Side chains at the interface of a minibinder and a UPF0033 domain-containing protein

Our target is a UPF0033 domain-containing protein, with this sequence: MKFVHGVKADITADIVYMMCPMHLLKLDEMVRSLENGQVLEILTDYDGALEDIPQWCVRTGNEFVGMDEDEDYYKFYVRKAGNVQ

Our starting design is a minibinder of 94 residues: SNNIPSDRPLTKADRKQLVRELKGMLKQLKKLRKIAKKLNKKDRKKFMKKVGFLMGLAARALKKGPNNAFYVAALQFAVDYAERKIKRKYAENQ

Here is the predicted structure of the unmutated complex.
């Protein structure tokens, strides 16, 4: 898998501290508001997101584009793909 | 780079490739742990914790059998990024 640096996001989801059970519905909602090809940036400090976000991408059919990391949190970049609503 | 498509189930060859990548991450993390032990007290505590957590994730994925190419890729990214930060801090402390 190829990661790109400096990915430009169309919208940002800040789900720090509340990743696993509650905010997957928020990711679904935010992706639904995107057009195909648009990019969602997801901010989280939960290391479990390293597993949870990729699983969410597979389940929803969205593209896992790349990552970045700061001292305090991960940044995940996903692109809306296909006709996913 | 694992170019495993997301639009189909993993093949046996795909899973073997993911296993190889996870084993490589564990080797990489073991080397990083040695470097992190040489950092000053504040940075050592921070990066030893990060390396230990990433080792735990990689080991668990290997034990369960990897079933998600994106997860393995995200984990590799986290390991590579930790490596860059640890090596930068090591060079600064020289």
């Amino acid at each position: 898998m190829k990661f790109v640096h400096g990915v430009k996001a169309d919208i940002t989801a800040d789900i720090v501290y509340m990743m696993c059970p509650m905010h997957l519905l928020k990711l679904d909602e935010m992706v639904r508001s995107l057009e195909n090809g648009q990019v969602l940036e997801i901010l989280t400090d939960y290391d479990g997101a390293l597993e949870d976000i990729p699983q969410w991408c597979v389940r929803t059919g969205n593209e896992f584009v790349g990552m970045d990391e700061d001292e305090d949190y991960y940044k995940f970049y996903v692109r809306k793909a296909g006709n996913v609503q | 780079s694992n170019n495993i498509p997301s639009d189909r189930p993993l093949t046996k060859a795909d899973r073997k490739q993911l296993v190889r990548e996870l084993k490589g991450m564990l080797k990489q993390l073991k080397k990083l742990r040695k470097i992190a032990k040489k950092l000053n007290k504040k940075d050592r505590k921070k990066f030893m914790k990060k390396v230990g957590f990433l080792m735990g994730l990689a080991a668990r994925a290997l034990k369960k059998g990897p079933n998600n190419a994106f997860y393995v890729a995200a984990l590799q990214f986290a390991v590579d990024y930790a490596e860059r930060k640890i090596k930068r801090k090591y060079a600064e402390n020289q």

Let's get to know the site. The target offers nonpolar surface at Met1, Phe3, Leu50, Pro54, Phe64 and Met67, along with the ring of Tyr74. It also offers plenty of negative charge, from the helical residues Asp47 and Glu51 and an acidic run from Asp68 to Asp72. The binder lays its third helix across the nonpolar surface, while its second helix faces the target's Asp47 and Glu51.

Every structure and effect here comes from a model's prediction of the interface, and none is measured. We compare each variant with the current lead, the best design up to that point. Mutations are always in the binder.

1. We begin with F53N, in the second helix, where Phe53 rests against the target's Asp47. The variant is predicted to bind far better than the start and becomes the current lead. Asn53 stays against Asp47 and adds a hydrogen bond to it, and the binder's Leu57 now meets that aspartate too. A carboxylate probably finds a better partner in a compact hydrogen-bond donor than in a bulky nonpolar ring.

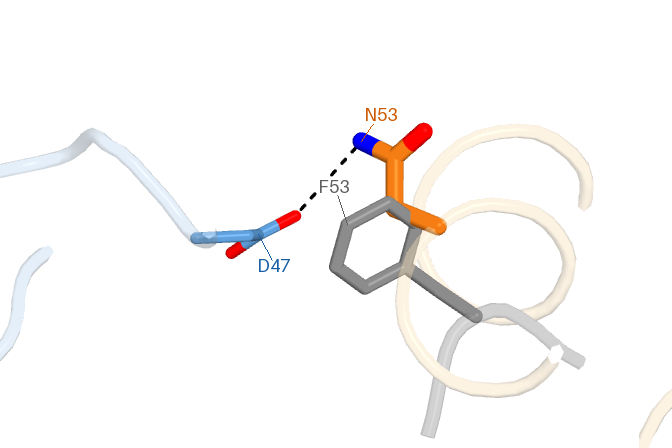
F53N beside target Asp47, with the old side chain in gray, the new one in orange and the target in blue. These views use one predicted model apiece and draw its polar contacts as dashes; a bond that most other predictions lack is treated as absent in the text.

2. A73E/F77I alters the third helix, where Ala73 grazes target Met1 and Phe3, and Phe77 covers target Phe3, Met67 and Asp68. By the model, this variant is less likely to bind. Glu73 lies against Met1, Ile77 keeps only Met67, and binder Tyr81 gains a hydrogen bond to the backbone of target Glu69. The cost could come from a charge beside nonpolar residues or from a beta-branched side chain in a helix; we can't separate the two.

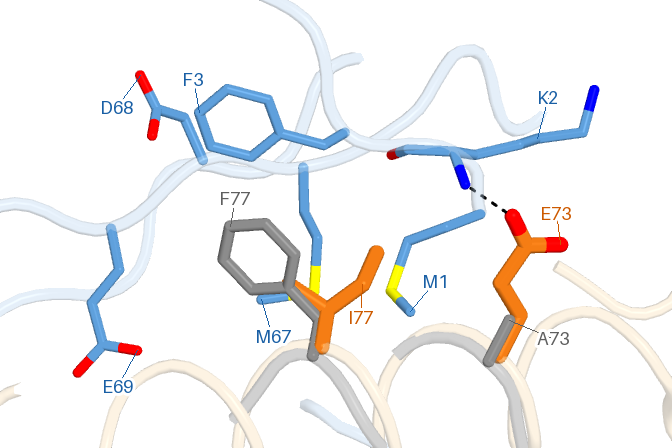
A73E/F77I with target Met1, Phe3, Met67 and Asp68.

3. In N53S/L54F, we replace the asparagine bonded to target Asp47 and a leucine that just reaches target Leu50 and Tyr74. Predicted binding is about the same, so the current lead stays. Ser53 also hydrogen-bonds to Asp47, Phe54 settles on Leu50, and binder Lys50 loses its hydrogen bond to Tyr74. Another small donor seems able to serve at position 53, though gains and losses may be cancelling.

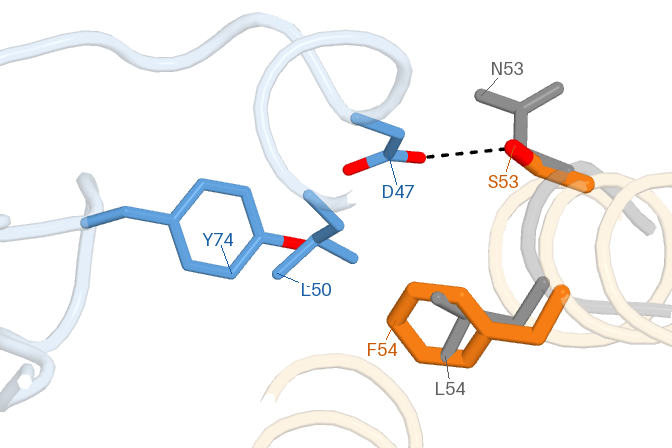
N53S/L54F with target Asp47, Leu50 and Tyr74.

4. Y71F/Y81A replaces two tyrosines in the third helix. Tyr71 lies over target Leu50, Glu51 and Pro54, and Tyr81 against target Glu69. The model makes this variant more likely to bind, and we carry both mutations forward. Phe71 and Ala81 keep those partners, while binder Phe77 reaches Glu69, and binder Lys85 touches target Glu71 and hydrogen-bonds to the backbone of target Asp70. Dropping a hydroxyl may suit position 71, and dropping a ring at 81 may let its neighbours approach.

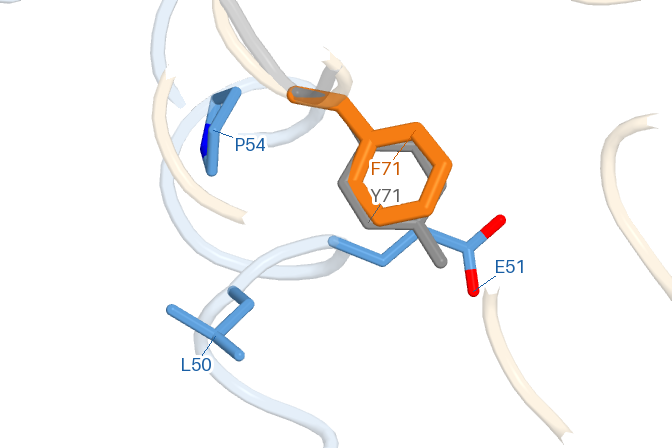
Y71F with target Leu50, Glu51 and Pro54.

5. Now consider D7Q/F77Y. Asp7 sits in a loop with no lasting partner on the target, while Phe77 spans target Phe3, Met67, Asp68 and Glu69. The prediction hardly moves, and neither mutation is kept. Gln7 is likewise unengaged, and Tyr77 retains the ring's contacts while adding a hydrogen bond to Asp68. That bond may do little more than replace bonds to water.

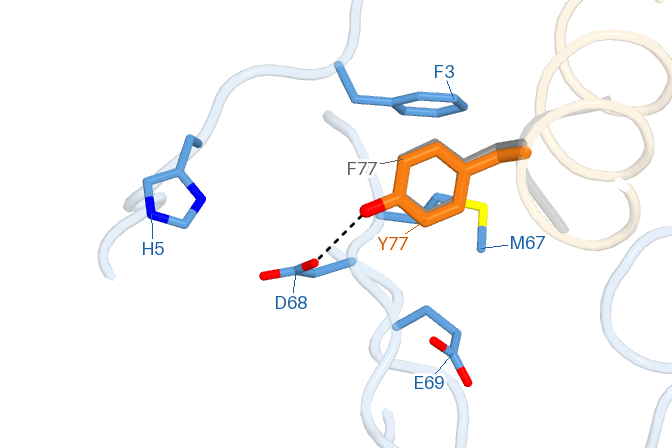
F77Y with target Phe3, Met67, Asp68 and Glu69.

6. N53H/A74W changes the asparagine that bonds to target Asp47 and an alanine in light contact with target Phe3, Leu50, Phe64 and Met67. This pair is predicted to bind far worse. The model cannot place the binder reliably, so we have no new contacts to read. Tryptophan plausibly overfills the space around position 74, but histidine could also disturb the pairing with Asp47.

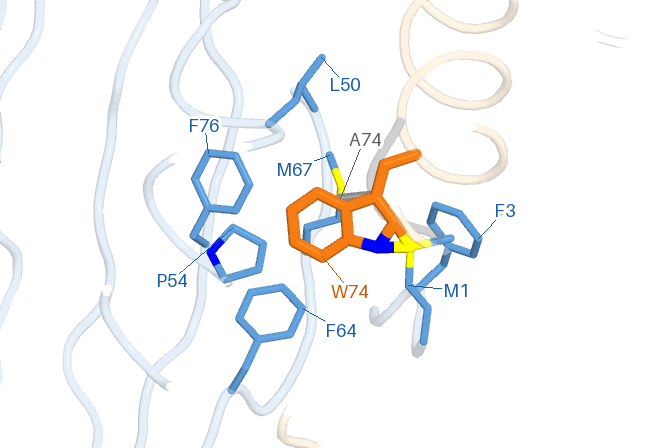
A74W among target Phe3, Leu50, Phe64 and Met67.

7. With I4S/K46E, we change a loop isoleucine that brushes target Met1 and a second-helix lysine that forms a salt bridge with target Asp72. The variant is about as likely to bind as the current lead, by the model, and is set aside. Neither new residue holds a contact with the target. Since even a charge reversal is tolerated, this salt bridge probably contributes little.

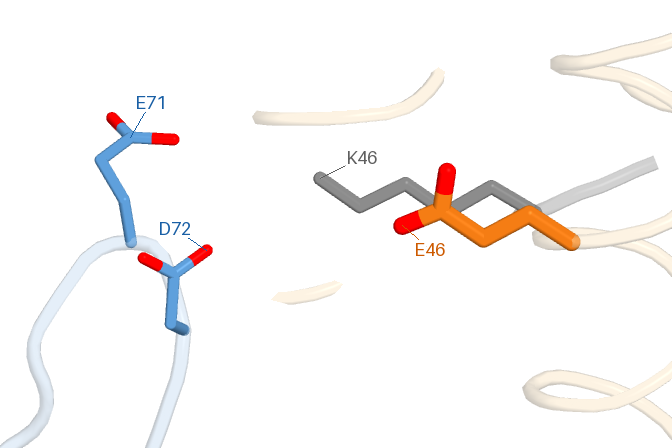
K46E with target Glu71 and Asp72.

8. F77L, on its own, replaces the ring lying across target Phe3, Met67, Asp68 and Glu69. We see essentially no change in predicted binding, and the current lead keeps Phe77. Leucine holds on to Phe3 and Met67 and lets go of the acidic pair. This suggests that the position needs neither an aromatic ring nor those acidic contacts.

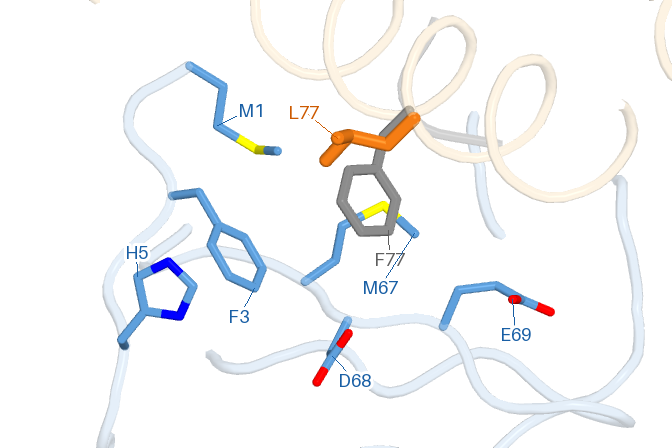
F77L with target Phe3, Met67, Asp68 and Glu69.

9. L57N takes us to the second helix, where Leu57 leans on target Asp47. The variant is predicted to bind worse. Asn57 makes a hydrogen bond to the backbone of Asp47 in place of leucine's packing. Presumably that bond doesn't repay the lost packing and the cost of taking water off an amide. Notice that positions 53 and 57 meet the same target residue, yet appear to prefer different chemistry.

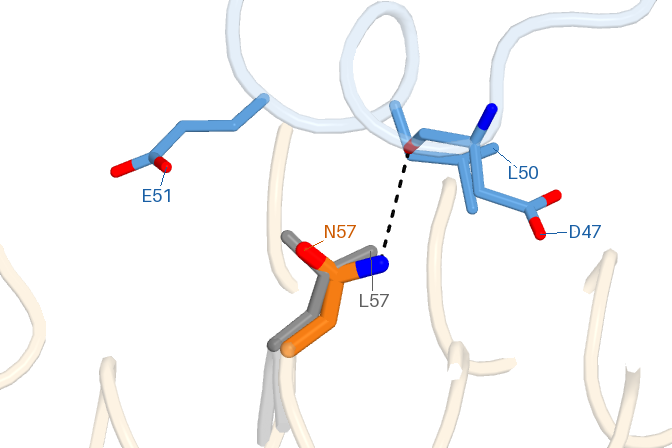
L57N with target Asp47, Leu50 and Glu51.

10. K50F/L57H replaces two residues that lie against target Asp47. Lys50 also forms a salt bridge with it and a hydrogen bond with target Tyr74. By the model, binding becomes far less likely, and no dependable arrangement of the complex emerges. Phenylalanine can supply neither of lysine's polar interactions, which is one plausible cause. Losing Leu57 may contribute too, as the previous variant suggests.

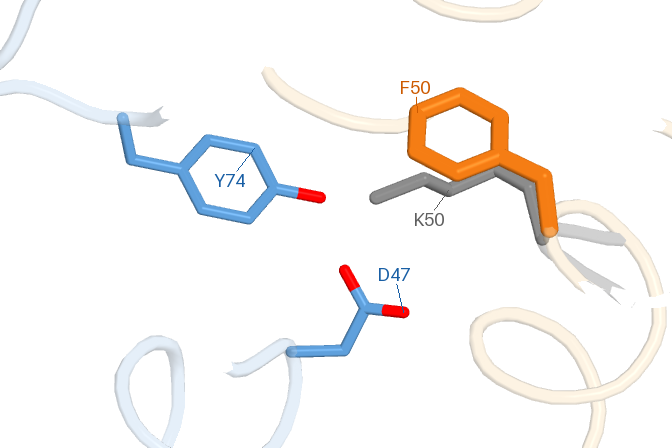
K50F, laid onto the current lead's pose, with target Asp47 and Tyr74.

11. A73L/L75W enlarges two third-helix residues: Ala73, which sits against target Met1 and Phe3, and Leu75, which skims target Leu50. Predicted binding is far worse. Leu73 only grazes Met1, while Trp75 contacts target Leu50 and Glu51 and hydrogen-bonds to the Leu50 backbone. Binder Phe71 gains target Gln55, but binder Lys50 and Leu57 lose their packing against target Asp47, and binder Phe70 leaves target Pro54. The added bulk seems to shift the binder, buying local contacts at the expense of established ones.

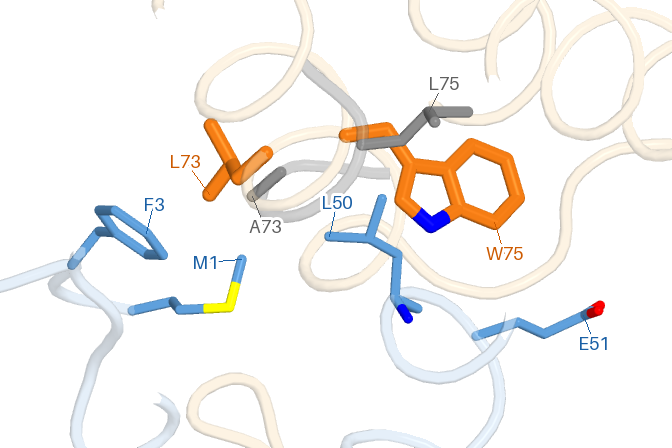
A73L/L75W with target Met1, Phe3, Leu50 and Glu51.

12. For F71W/A78E, recall that Phe71 covers target Leu50, Glu51 and Pro54; Ala78 nestles against target Leu50 and Tyr74. The model finds this variant far less likely to bind and gives it no trustworthy placement. Glutamate may force a charge into a snug, largely nonpolar spot on an already acidic target. Tryptophan may also be too large, and either could be responsible.

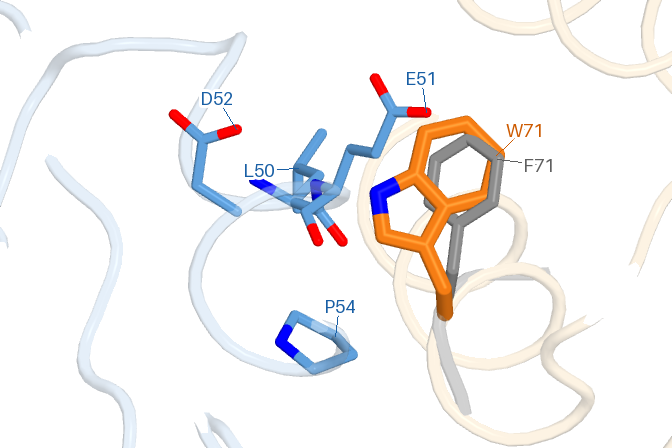
F71W, laid onto the current lead's pose, with target Leu50, Glu51, Asp52 and Pro54.

13. K85N changes a well-connected lysine. It forms a salt bridge with target Glu69, hydrogen-bonds to the backbone of target Asp70 and Glu71, and rests on Glu71. The variant is predicted to bind about as well, and we keep the lysine. Asn85 hydrogen-bonds to Glu69 and still touches Glu71, so a neutral donor appears sufficient here.

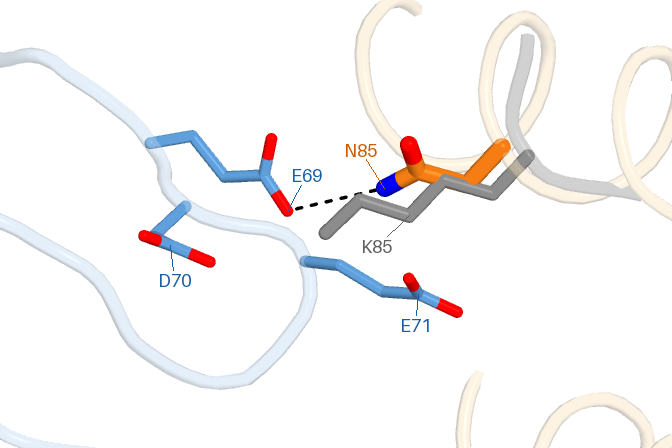
K85N with target Glu69, Asp70 and Glu71.

14. F71Y/F77L alters the ring over target Leu50, Glu51 and Pro54, and the ring over target Phe3 and Met67 through Glu69. Together, the mutations are predicted to bind worse. Tyr71 has the same partners as before, and Leu77 keeps Phe3 and Met67. Because F77L alone is neutral, suspicion falls on the tyrosine hydroxyl, at least in this combination. The contacts don't show why it should matter.

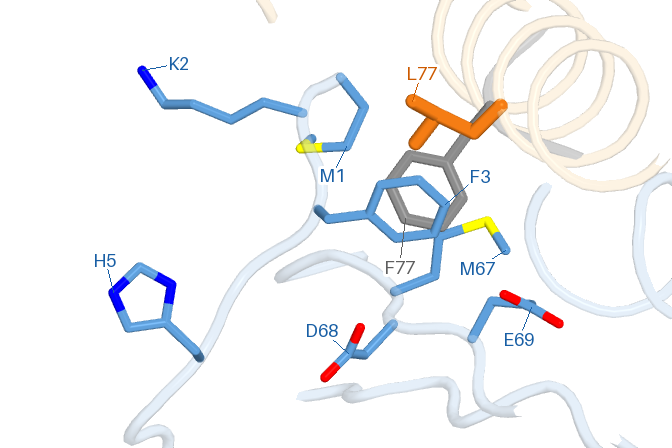
F77L with target Met1, Phe3 and Met67 through Glu69.

15. R88N sits far along the third helix, where Arg88 forms a salt bridge with target Glu71. The modelled likelihood of binding is little changed, and the current lead stands. Asn88 makes no persistent contact. The bridge is probably at the rim of the interface, where water weakens the attraction between charges.

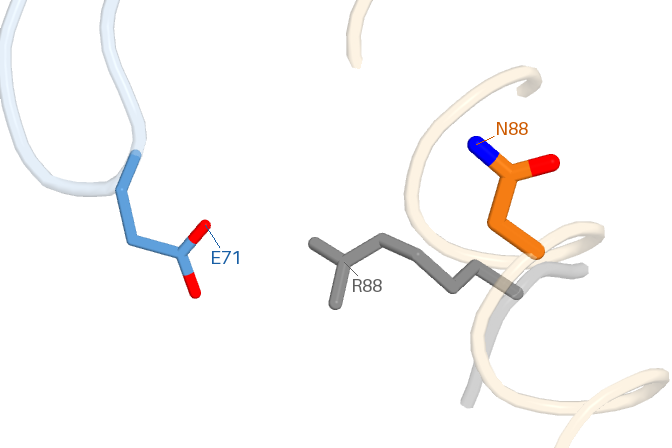
R88N with target Glu71.

16. In A69V/F71K, the alanine lightly touches target Met1, and the phenylalanine lies over target Leu50, Glu51 and Pro54. This variant comes out about level in predicted binding and isn't carried forward. Val69 still just reaches Met1, Lys71 keeps Glu51 and Pro54 but loses Leu50, and binder Ser1 gains a backbone-to-backbone hydrogen bond with Met1. Lysine's long carbon chain may stand in for part of the ring, with its charge comfortable near Glu51.

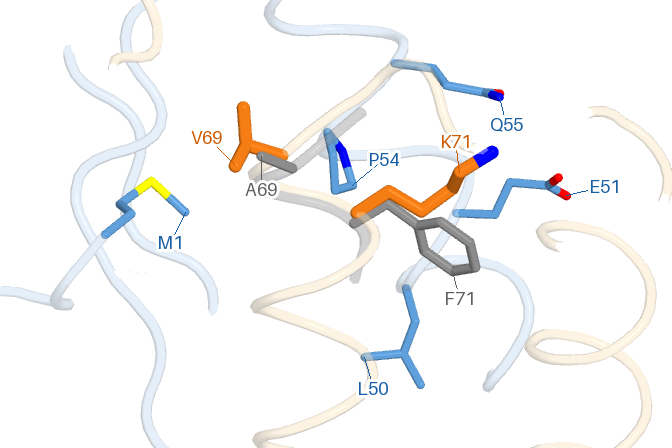
A69V/F71K with target Met1, Leu50, Glu51 and Pro54.

17. P5L/F77L changes a loop proline with no regular target partner, along with the ring spanning target Phe3 and Met67 through Glu69. By the model, binding is about equally likely, so the current lead is unchanged. Leu5 reaches target Met1, and Leu77 touches only Met67. The loop contact may be worth little, or it may offset the reduced packing at 77.

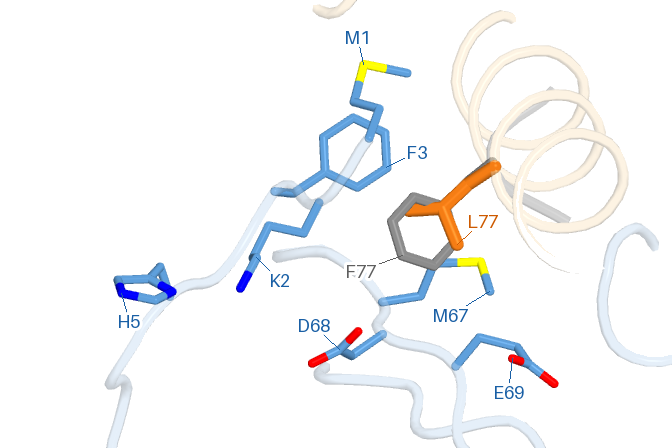
F77L beside target Met1, Phe3, His5 and Met67 through Glu69.

18. A81H replaces the small side chain that sits against target Glu69. The variant is less likely to bind, according to the model. His81 touches Glu69 and hydrogen-bonds both to it and to the backbone of target Asp70. Meanwhile, binder Lys85 loses its own bond to that backbone and its packing against target Glu71. Those contacts first appear in the variant that removes Tyr81, so a ring here may obstruct the fit against the acidic loop.

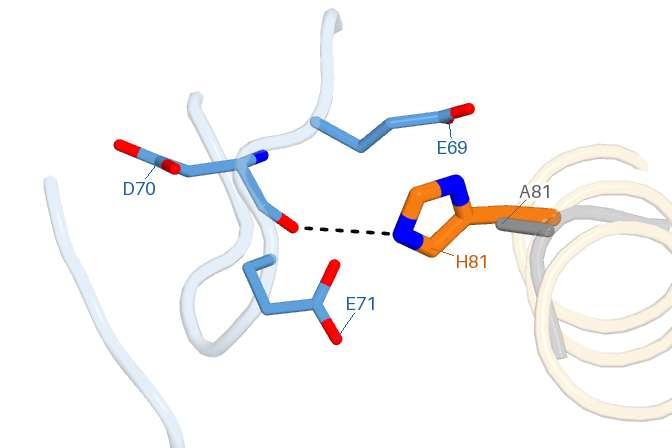
A81H with target Glu69, Asp70 and Glu71.

19. F70N/E83Q changes two third-helix residues. Phe70 contacts target Met1, Pro54 and Phe64, whereas Glu83 has no stable contact with the target. The variant is predicted to bind better and becomes the current lead. Asn70 keeps the same partners and Gln83 remains unengaged, so the contacts don't explain the gain. A smaller residue at 70 may fit more easily, or removing a negative charge may ease repulsion from this acidic target.

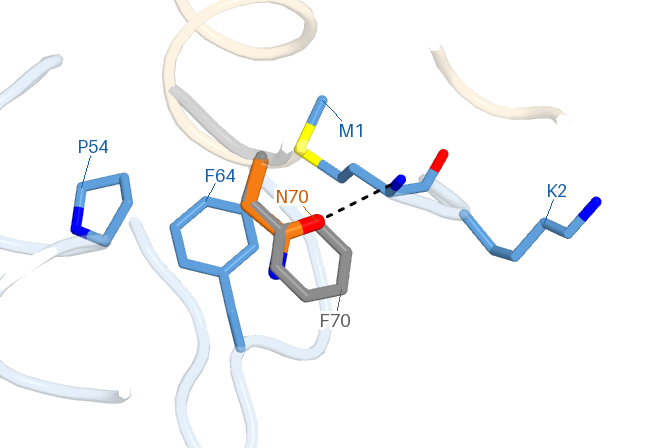
F70N with target Met1, Lys2, Pro54 and Phe64.

The best design overall therefore carries F53N/F70N/Y71F/Y81A/E83Q. It is predicted to bind far better than the start, and the model is confident in its interface. Here is its sequence: SNNIPSDRPLTKADRKQLVRELKGMLKQLKKLRKIAKKLNKKDRKKFMKKVGNLMGLAARALKKGPNNANFVAALQFAVDAAQRKIKRKYAENQ

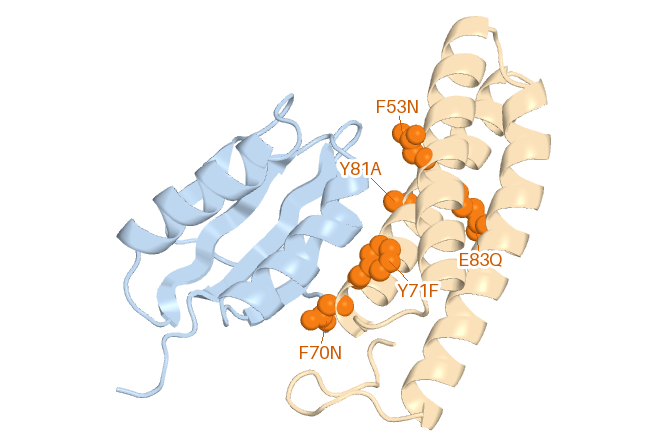
The whole final complex, with the target in pale blue, the binder in pale orange and side chains that differ from the start as orange spheres.

So what does this target want from a binder? Around target Asp47, the predictions favor a small hydrogen-bond donor at binder position 53, the clearest single gain we see. They also favor leucine at 57 for packing and, less certainly, lysine at 50 to pair with target Asp47 and Tyr74.

Along the binder's third helix, the predictions favor a close fit. Phenylalanine appears preferable to tyrosine at 71, although lysine is tolerated alongside A69V. Position 77 accepts phenylalanine, tyrosine or leucine against target Met67. Alanine suits 81 and appears the safe choice at 73, 74 and 78, while Asn70 and Gln83 are favored as a pair. Binder Lys46, Lys85 and Arg88 complement the target's acidic run, but each can be replaced with little predicted effect.

What the predictions discourage is a ring at binder position 81, a polar replacement for Leu57 and, judging from paired mutations only, extra bulk or negative charge at 73, 74, 75 and 78. Above all, be wary of a new hydrogen bond that comes at the price of existing packing.